# Side-chain swaps in a minibinder against a double zinc ribbon domain-containing protein

The target was the double zinc ribbon domain-containing protein: MVHVLDFLLPPRCGGCRRIGSWLCGGCRARIRHLEEPLCRRCGVELPSARRECGCRARLKSLSRLRSAVAYEGPIERAVHRFKYEGWRRLAVPLAMLIAERLAVEGVSAPWVVSVPLHPQRLGQRGFNQAELLARELRRRLALGSPAGVLVRTRPNPPQVGQDRKRRFENVAGAFVWKGGAIEAESILLVDDVATTGATLDACASALRAAGSGPVTGVSVARVNV

The starting binder was: MKRTEEERNARSLRKLYREALRDSRALRRAGGRAYRRAVAWRKFAGKALLDALRRDLAEAEARGDRRRARRVRRQLRRLRRSMRRQ

Structure prediction before any mutation:
């Protein structure tokens, strides 16, 4: 009976909860896209005169980090429901935001890899949001993944209130590639939200050590500090 | 016979390109950043479809499937023509 009822329930908007779609036209119109000028490496919005935000010293393994939209308004609500309320179908419209950012940036790669959850958190939550996004990107864009899996080997410490240096230190060495060598192919490395990019850079380090080509980090949303 | 992965990918990307083309046309009068994003998306989808059709053709030729190969060649010609008109 529960399966039948779940099958019959209409979609609700992740932004406003209105029935009809997973991300309605009204909420889509209120999304704030990140606009040029952007930092060439980490993709944060810059004052018009600047070219960089100083992130180069910290983002050592990513070739580039890009986020589709600002973490605010309907996106903040949709990401929260995606992460914490089990709204797995939100992967569909949220992955499309990433795909559209890639198009604007002219970025392509044959492989898509997700940022992993630690096994303990995966057991508690039941799914990895980044993997749901990566699967949608692979499906929509006819892309693949290398043979293997990126795993998180340490729990993520609480990062609320930490400065940027501590965030990078906390994740250094926390990821390993389990699989054969990755032949020099470019990788899209996917997460749902980026703040400093520390997690994405640590994942990129593991992929580079396994032999990958350039790693572009992408996220649905960017926290603007 | 069931469609192969390459046939399914090409079919899916044709739908994506048609939607992208429609959306960019609908925003042309409005212009601005929304229009420019729609154009970038259409160009990206067109390139992805072109690559998928090339793979579909290569598979059809490798299998000796002449009817499929002719169909894909027509789709490639139509796509190239569509992309030039934009």
């Amino acid at each position: 009976m529960v399966h039948v009822l779940d099958f019959l329930l209409p979609p609700r908007c992740g932004g406003c909860r209105r029935i009809g779609s997973w991300l309605c036209g009204g909420c889509r119109a209120r999304i704030r896209h990140l606009e040029e000028p952007l930092c060439r490496r980490c993709g944060v919005e810059l004052p018009s005169a600047r070219r960089e935000c100083g992130c180069r010293a910290r983002l050592k393994s990513l070739s580039r980090l890009r986020s589709a939209v600002a973490y605010e308004g309907p996106i903040e609500r949709a990401v929260h429901r995606f992460k914490y309320e089990g709204w797995r179908r939100l992967a569909v419209p949220l992955a499309m935001l990433i795909a559209e950012r890639l198009a604007v940036e002219g970025v392509s790669a044959p492989w898509v890899v997700s940022v992993p959850l630690h096994p303990q958190r995966l057991g508690q939550r039941g799914f990895n949001q980044a993997e749901l996004l990566a699967r949608e990107l692979r499906r929509r864009l006819a892309l693949g993944s290398p043979a293997g899996v990126l795993v998180r080997t340490r729990p993520n410490p609480p990062q609320v209130g930490q400065d940027r240096k501590r965030r990078f230190e906390n994740v250094a060495g926390a990821f390993v590639w389990k699989g054969g060598a990755i032949e020099a192919e470019s990788i899209l490395l996917v997460d749902d939200v980026a703040t400093t990019g520390a997690t994405l850079d640590a994942c990129a380090s593991a992929l580079r050590a396994a032999g990958s080509g350039p790693v572009t980090g992408v996220s649905v949303a960017r926290v603007n500090v | 016979m069931k469609r192969t992965e390459e046939e399914r990918n090409a079919r899916s990307l044709r739908k994506l390109y048609r939607e992208a083309l429609r959306d960019s046309r609908a925003l042309r009068r409005a212009g601005g950043r929304a229009y420019r994003r729609a154009v970038a998306w259409r160009k990206f989808a067109g390139k992805a479809l072109l690559d998928a059709l090339r793979r579909d053709l290569a598979e059809a030729e490798a299998r000796g499937d002449r009817r499929r190969a002719r169909r894909v060649r027509r789709q490639l010609r139509r796509l190239r023509r569509s992309m030039r008109r934009q």

All structures here are computer models of target and binder, and the binding outcomes are predictions drawn from them, not measurements.

## Binder helix 1 and the target's R140–L141 stretch

The first step was L16→Y, and predicted binding deteriorated sharply relative to the starting design. L16, on the binder's first helix, had rested against the target's R140. With tyrosine there, the binder had no reliable placement. Arginine's hydrocarbon stem can make a good partner for leucine, and a larger, rigid ring may not have fitted the same space.

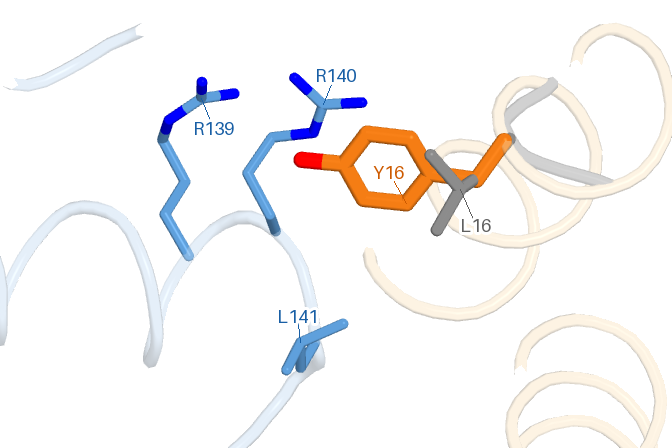
L16→Y laid onto the earlier design's pose near target R139, R140 and L141, with the old side chain gray, the new one orange and target residues blue. Only one of the repeated predictions is pictured each time, with dashes for its possible hydrogen bonds; the text goes by what most predictions agree on, which may be fewer bonds.

With L13→K applied, predicted binding went down a long way. The binder's L13 had made a hydrophobic contact with target L141, and the lysine variant could not be docked with any certainty. Putting a charge against that nonpolar side chain probably cost too much.

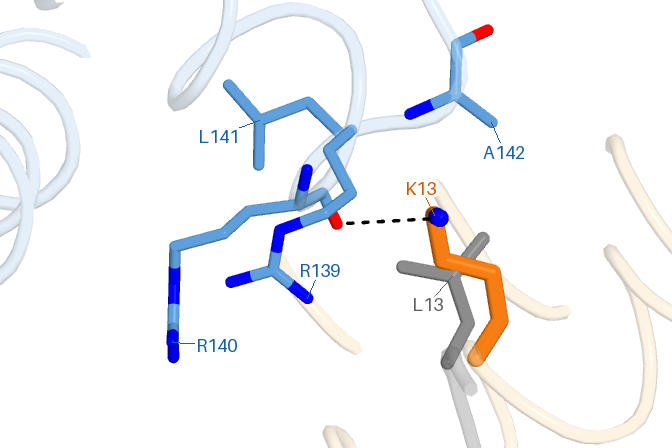
L13→K beside target R139, R140, L141 and A142.

## Along binder helix 2

When W41→Y was introduced, the modeled complex was weaker. The binder's W41 had spread across target M96, A99, E100, A103 and L141, a mostly nonpolar surface. Tyrosine left the binding mode uncertain, so keeping an aromatic ring was not enough. Its different shape or polar hydroxyl may have suited the patch poorly.

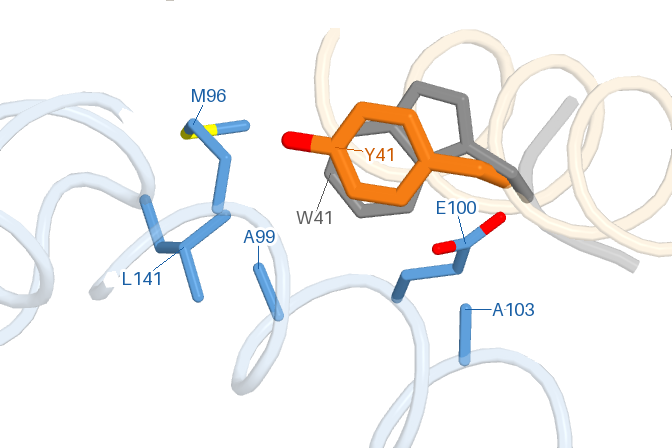
W41→Y with target M96, A99, E100, A103 and L141.

When R63→V was modeled, the complex was essentially unaffected. Neither arginine nor valine at this binder position kept up a contact with the target, which fits a neutral result. The swap was not kept.

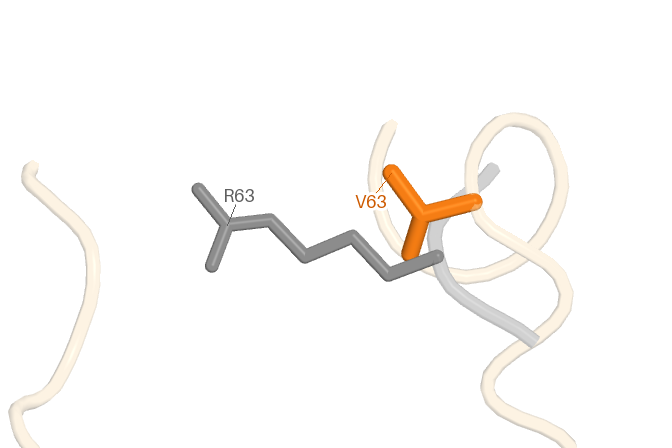
R63→V, with no target residue near enough to draw.

The predicted effect of R55→L on binding was a large reduction. The binder's R55 had no lasting contact with the target either, yet the leucine variant lost a well-defined binding position. The contacts do not explain this one.

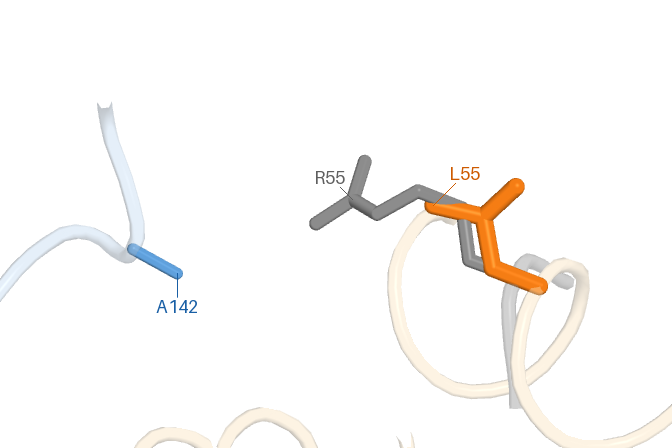
R55→L, shown with target A142.

R37→E was predicted to reduce affinity severely. The binder's R37 had lain against target H33 and formed a salt bridge with E35, both in a loop. No dependable complex emerged with glutamate. The likely reason is that reversing the charge turned attraction to E35 into repulsion.

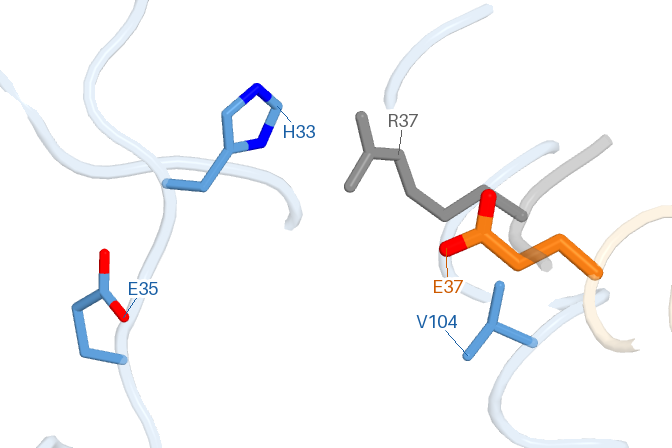
R37→E with target H33, E35 and V104.

## The edges of the contact surface

For E19→M, predicted binding deteriorated heavily. E19, on binder helix 1, had only grazed target R140, but the methionine variant failed to settle on the target. Even a loosely placed negative charge may have helped beside that arginine, although so light a contact hardly accounts for the size of the drop.

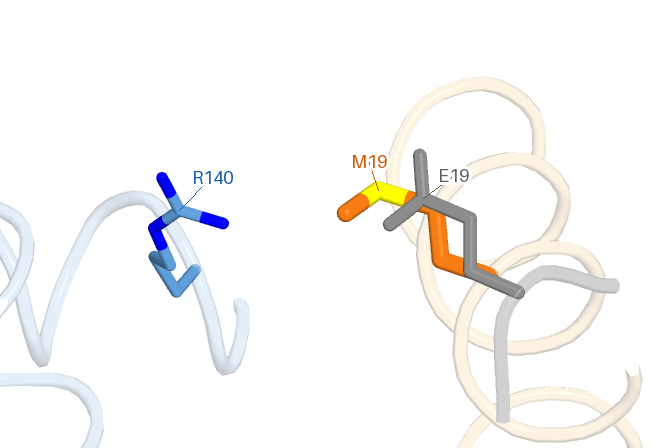
E19→M next to target R140.

Applying N9→P sent predicted binding far down. The binder's N9 had sat against A142 in a target loop, and with proline the arrangement of the two proteins became unclear. Proline lacks asparagine's polar amide and also tends to disrupt helices, so either could have contributed.

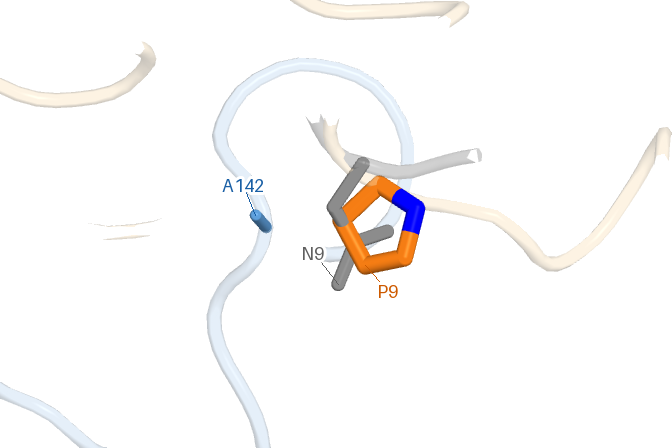
N9→P next to target A142.

Once A40→R was introduced, the predicted complex was weaker. A40, on binder helix 2, had nestled against target V104, and the arginine variant gave no trustworthy pose. An alanine contact usually means a close approach, which probably left little room for a long, charged side chain.

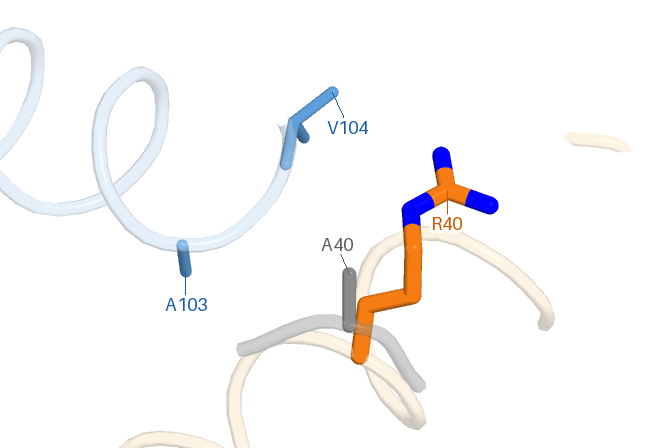
A40→R facing target A103 and V104.

Modeling N9→L strongly destabilized the predicted complex. Where the binder's asparagine had touched target A142, leucine yielded no convincing fit. Leucine is comfortable in helices, so helix disruption cannot explain both failures at this position, and a preference for a compact polar residue seemed more plausible. The working design was still the starting sequence.

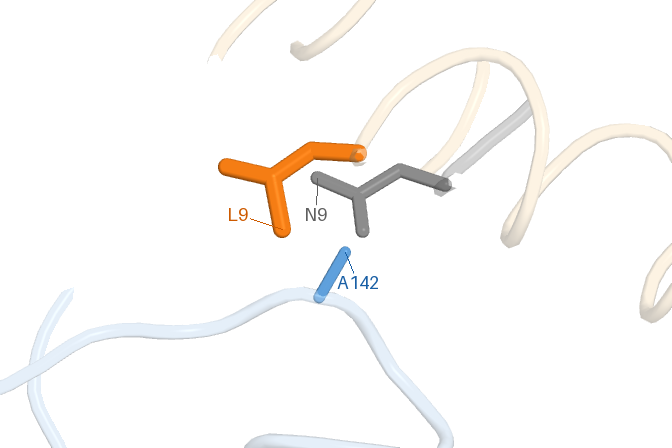
N9→L beside target A142.

## The target's surface around A103

The effect of F44→Y on predicted binding was a large improvement. F44, on binder helix 2, had contacted target A103 and L141. Tyrosine kept those contacts, reached L102 and V107 as well, and hydrogen-bonded to the backbone of V107. The added hydroxyl probably anchored the ring where the target's helix gives way to a loop, a place where backbone groups are often free to pair.

Meanwhile, the binder's W41 lost contact with target E100 and A103. F44→Y was carried into the working design.

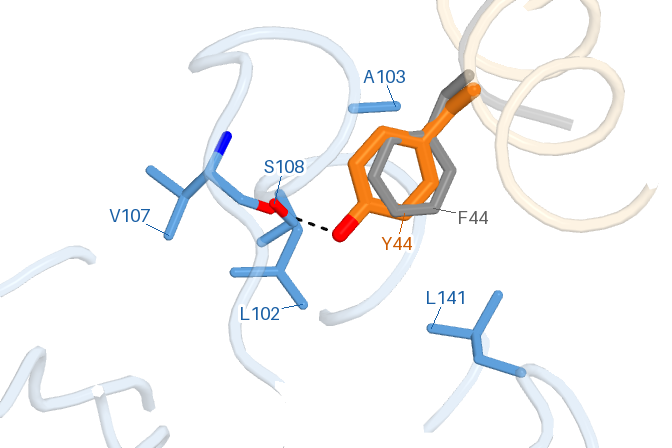
F44→Y among target L102, A103, V107, S108 and L141.

Compared with this new working design, W41→I was predicted to reduce affinity greatly. The binder's tryptophan had still been covering target M96, A99 and L141, whereas isoleucine produced no clear docking. Hydrophobicity alone was apparently insufficient. Isoleucine branches right next to the backbone, which may have been awkward for both the helix and the packing.

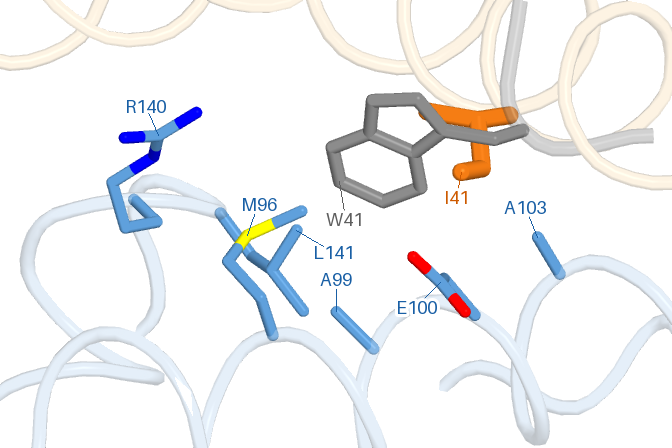
W41→I with target M96, A99, E100, A103, R140 and L141.

For W41→L, predicted binding improved greatly over the working design. Leucine gave up tryptophan's contacts with target M96 and L141 and sat on A99 and A103. Elsewhere, binder L16 gained a contact with target M96, binder E19 formed a salt bridge with target R140, and binder R37 reached target V104.

The smaller side chain seems to have let both binder helices seat better. Size cannot be the whole story, since tyrosine and isoleucine are also smaller than tryptophan. More likely, leucine's nonpolar tip, branching one carbon farther out than isoleucine, matched the shallow alanine surface. The working design now carried F44→Y + W41→L.

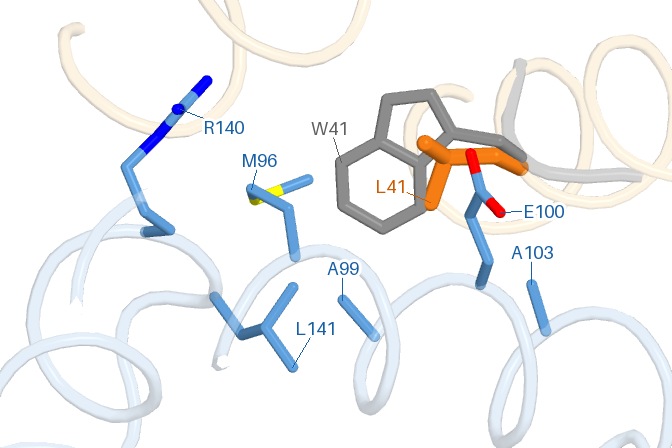
W41→L with target M96, A99, E100, A103, R140 and L141.

With Y44→G applied, predicted binding fell steeply. In the working design, Y44 had lain on target L102 and A103 while hydrogen-bonding to the V107 backbone. The glycine variant could not be placed reliably. Glycine offers neither ring nor hydroxyl and also loosens helices, so several losses may have added up.

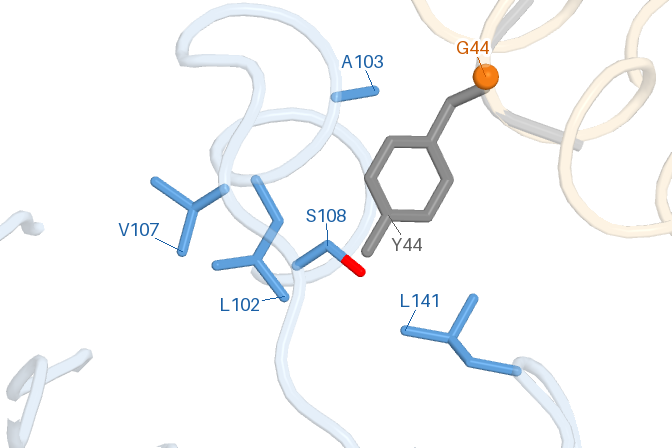
Y44→G laid onto the earlier design's pose, with target L102, A103, V107, S108 and L141.

When L41→K was introduced, the modeled complex was much weaker. The binder's leucine had covered target A99 and A103, and lysine left the pose unresolved. Those methyl groups offer nothing to a charge, and the nearby target E100 apparently did not compensate.

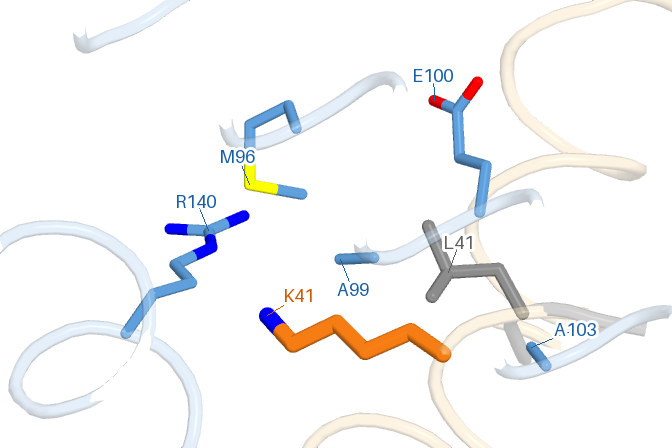
L41→K with target M96, A99, E100, A103 and R140.

## Helix 1 contacts and the target's V107 loop

When E19→W was modeled, the complex was destabilized. The binder traded its salt bridge to target R140 for a tryptophan contact with M96. Binder D23 gained a salt bridge with target R28 but also came near the like-charged E100, and binder R37 approached the target's positive R101. Binder Y44 lost both its L102 contact and its hydrogen bond to V107.

The new packing probably did not repay those costs. Together with the methionine result, this suggested that position 19 was better off acidic than hydrophobic.

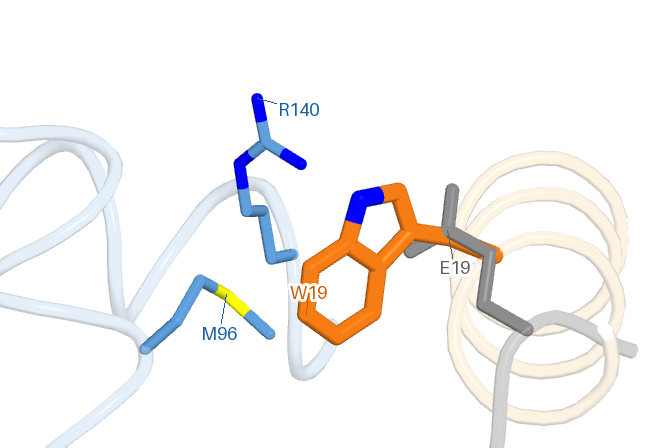
E19→W with target M96 and R140.

The predicted effect of N9→I, judged against the working design, was a reduction in binding. Isoleucine touched target A142 just as asparagine had, but over on helix 2 the binder's Y44 again lost L102 and the V107 hydrogen bond. A bulkier nonpolar residue may have nudged the whole binder out of position. Like proline and leucine, it did not substitute for asparagine.

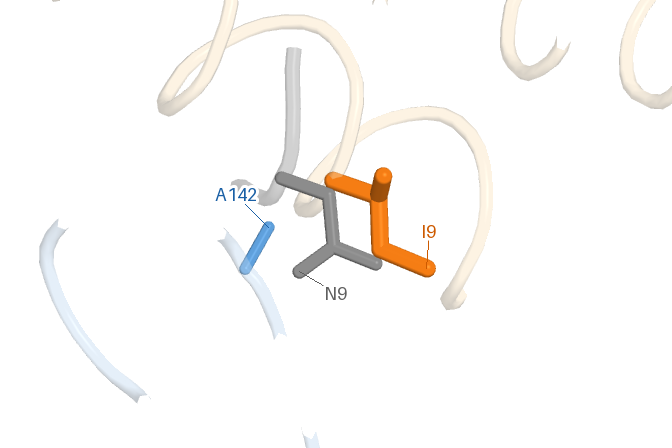
N9→I beside target A142.

Y44→R was predicted to reduce affinity drastically. The binder's tyrosine had combined packing on target L102 and A103 with the V107 backbone bond, and arginine gave no credible bound arrangement. Arginine can donate hydrogen bonds, but its flexible, charged chain was probably a poor replacement for a ring on this nonpolar surface.

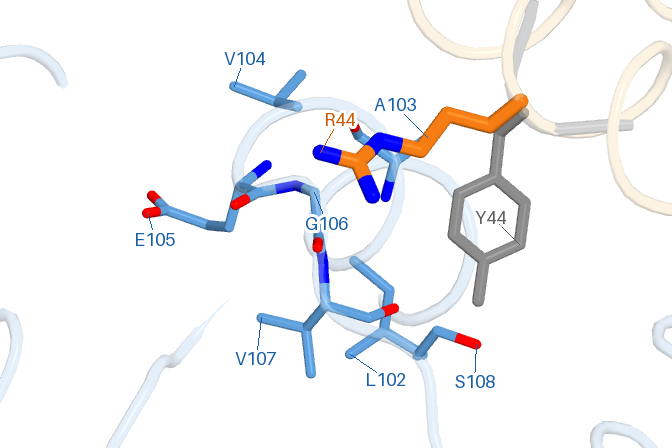
Y44→R laid onto the earlier design's pose, with target L102, A103, V104, E105, G106, V107 and S108.

## What the target wants from a binder

The best design overall carried F44→Y + W41→L. It was predicted to bind far better than the start, with a confidently modeled interface.

Its sequence was: MKRTEEERNARSLRKLYREALRDSRALRRAGGRAYRRAVALRKYAGKALLDALRRDLAEAEARGDRRRARRVRRQLRRLRRSMRRQ

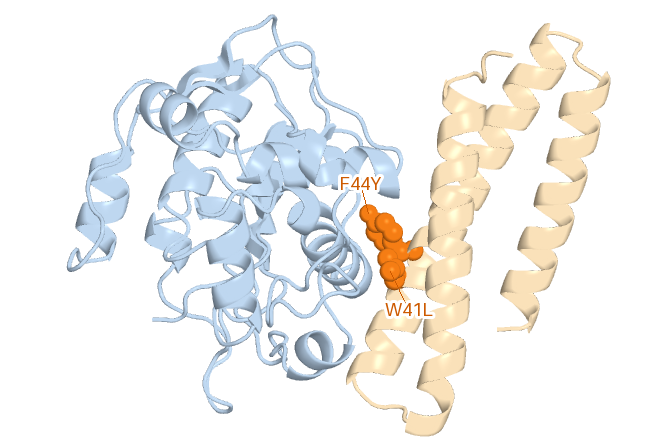
The whole final complex, with the target pale blue, the binder pale orange and side chains that differ from the start as orange spheres.

The predictions favored a close fit between binder helix 2 and the target's nonpolar surface from A99 to V104. Position 44 did best as tyrosine, with its ring on L102 and A103 and a hydrogen bond to the V107 backbone. Position 41 did best as leucine on A99 and A103, though leucine was only tried alongside Y44. Position 40, against A103 and V104, did better as alanine than as arginine.

On binder helix 1, the models favored keeping L13 against target L141 and A142, L16 against M96 and R140, and the polar N9 at A142. Binder S12 also hydrogen-bonded to the target's R139 backbone, and binder K15 sat near that arginine's like charge, but neither position was varied.

Around this core, the predictions favored complementary charges: binder E19 paired with target R140, and binder R37 with E35 and E100. Binder R33 also bridged to E35, though it went untested.

The swaps to avoid, by these predictions, were those that put charge on the nonpolar contacts at 13, 40, 41 or 44, reversed the charge at 37, or made 9 or 19 hydrophobic. Tyrosine at 16 or 41, isoleucine at 41 and glycine at 44 were also disfavored. Even positions without a steady target contact deserve a check, since R63 tolerated its swap and R55 did not.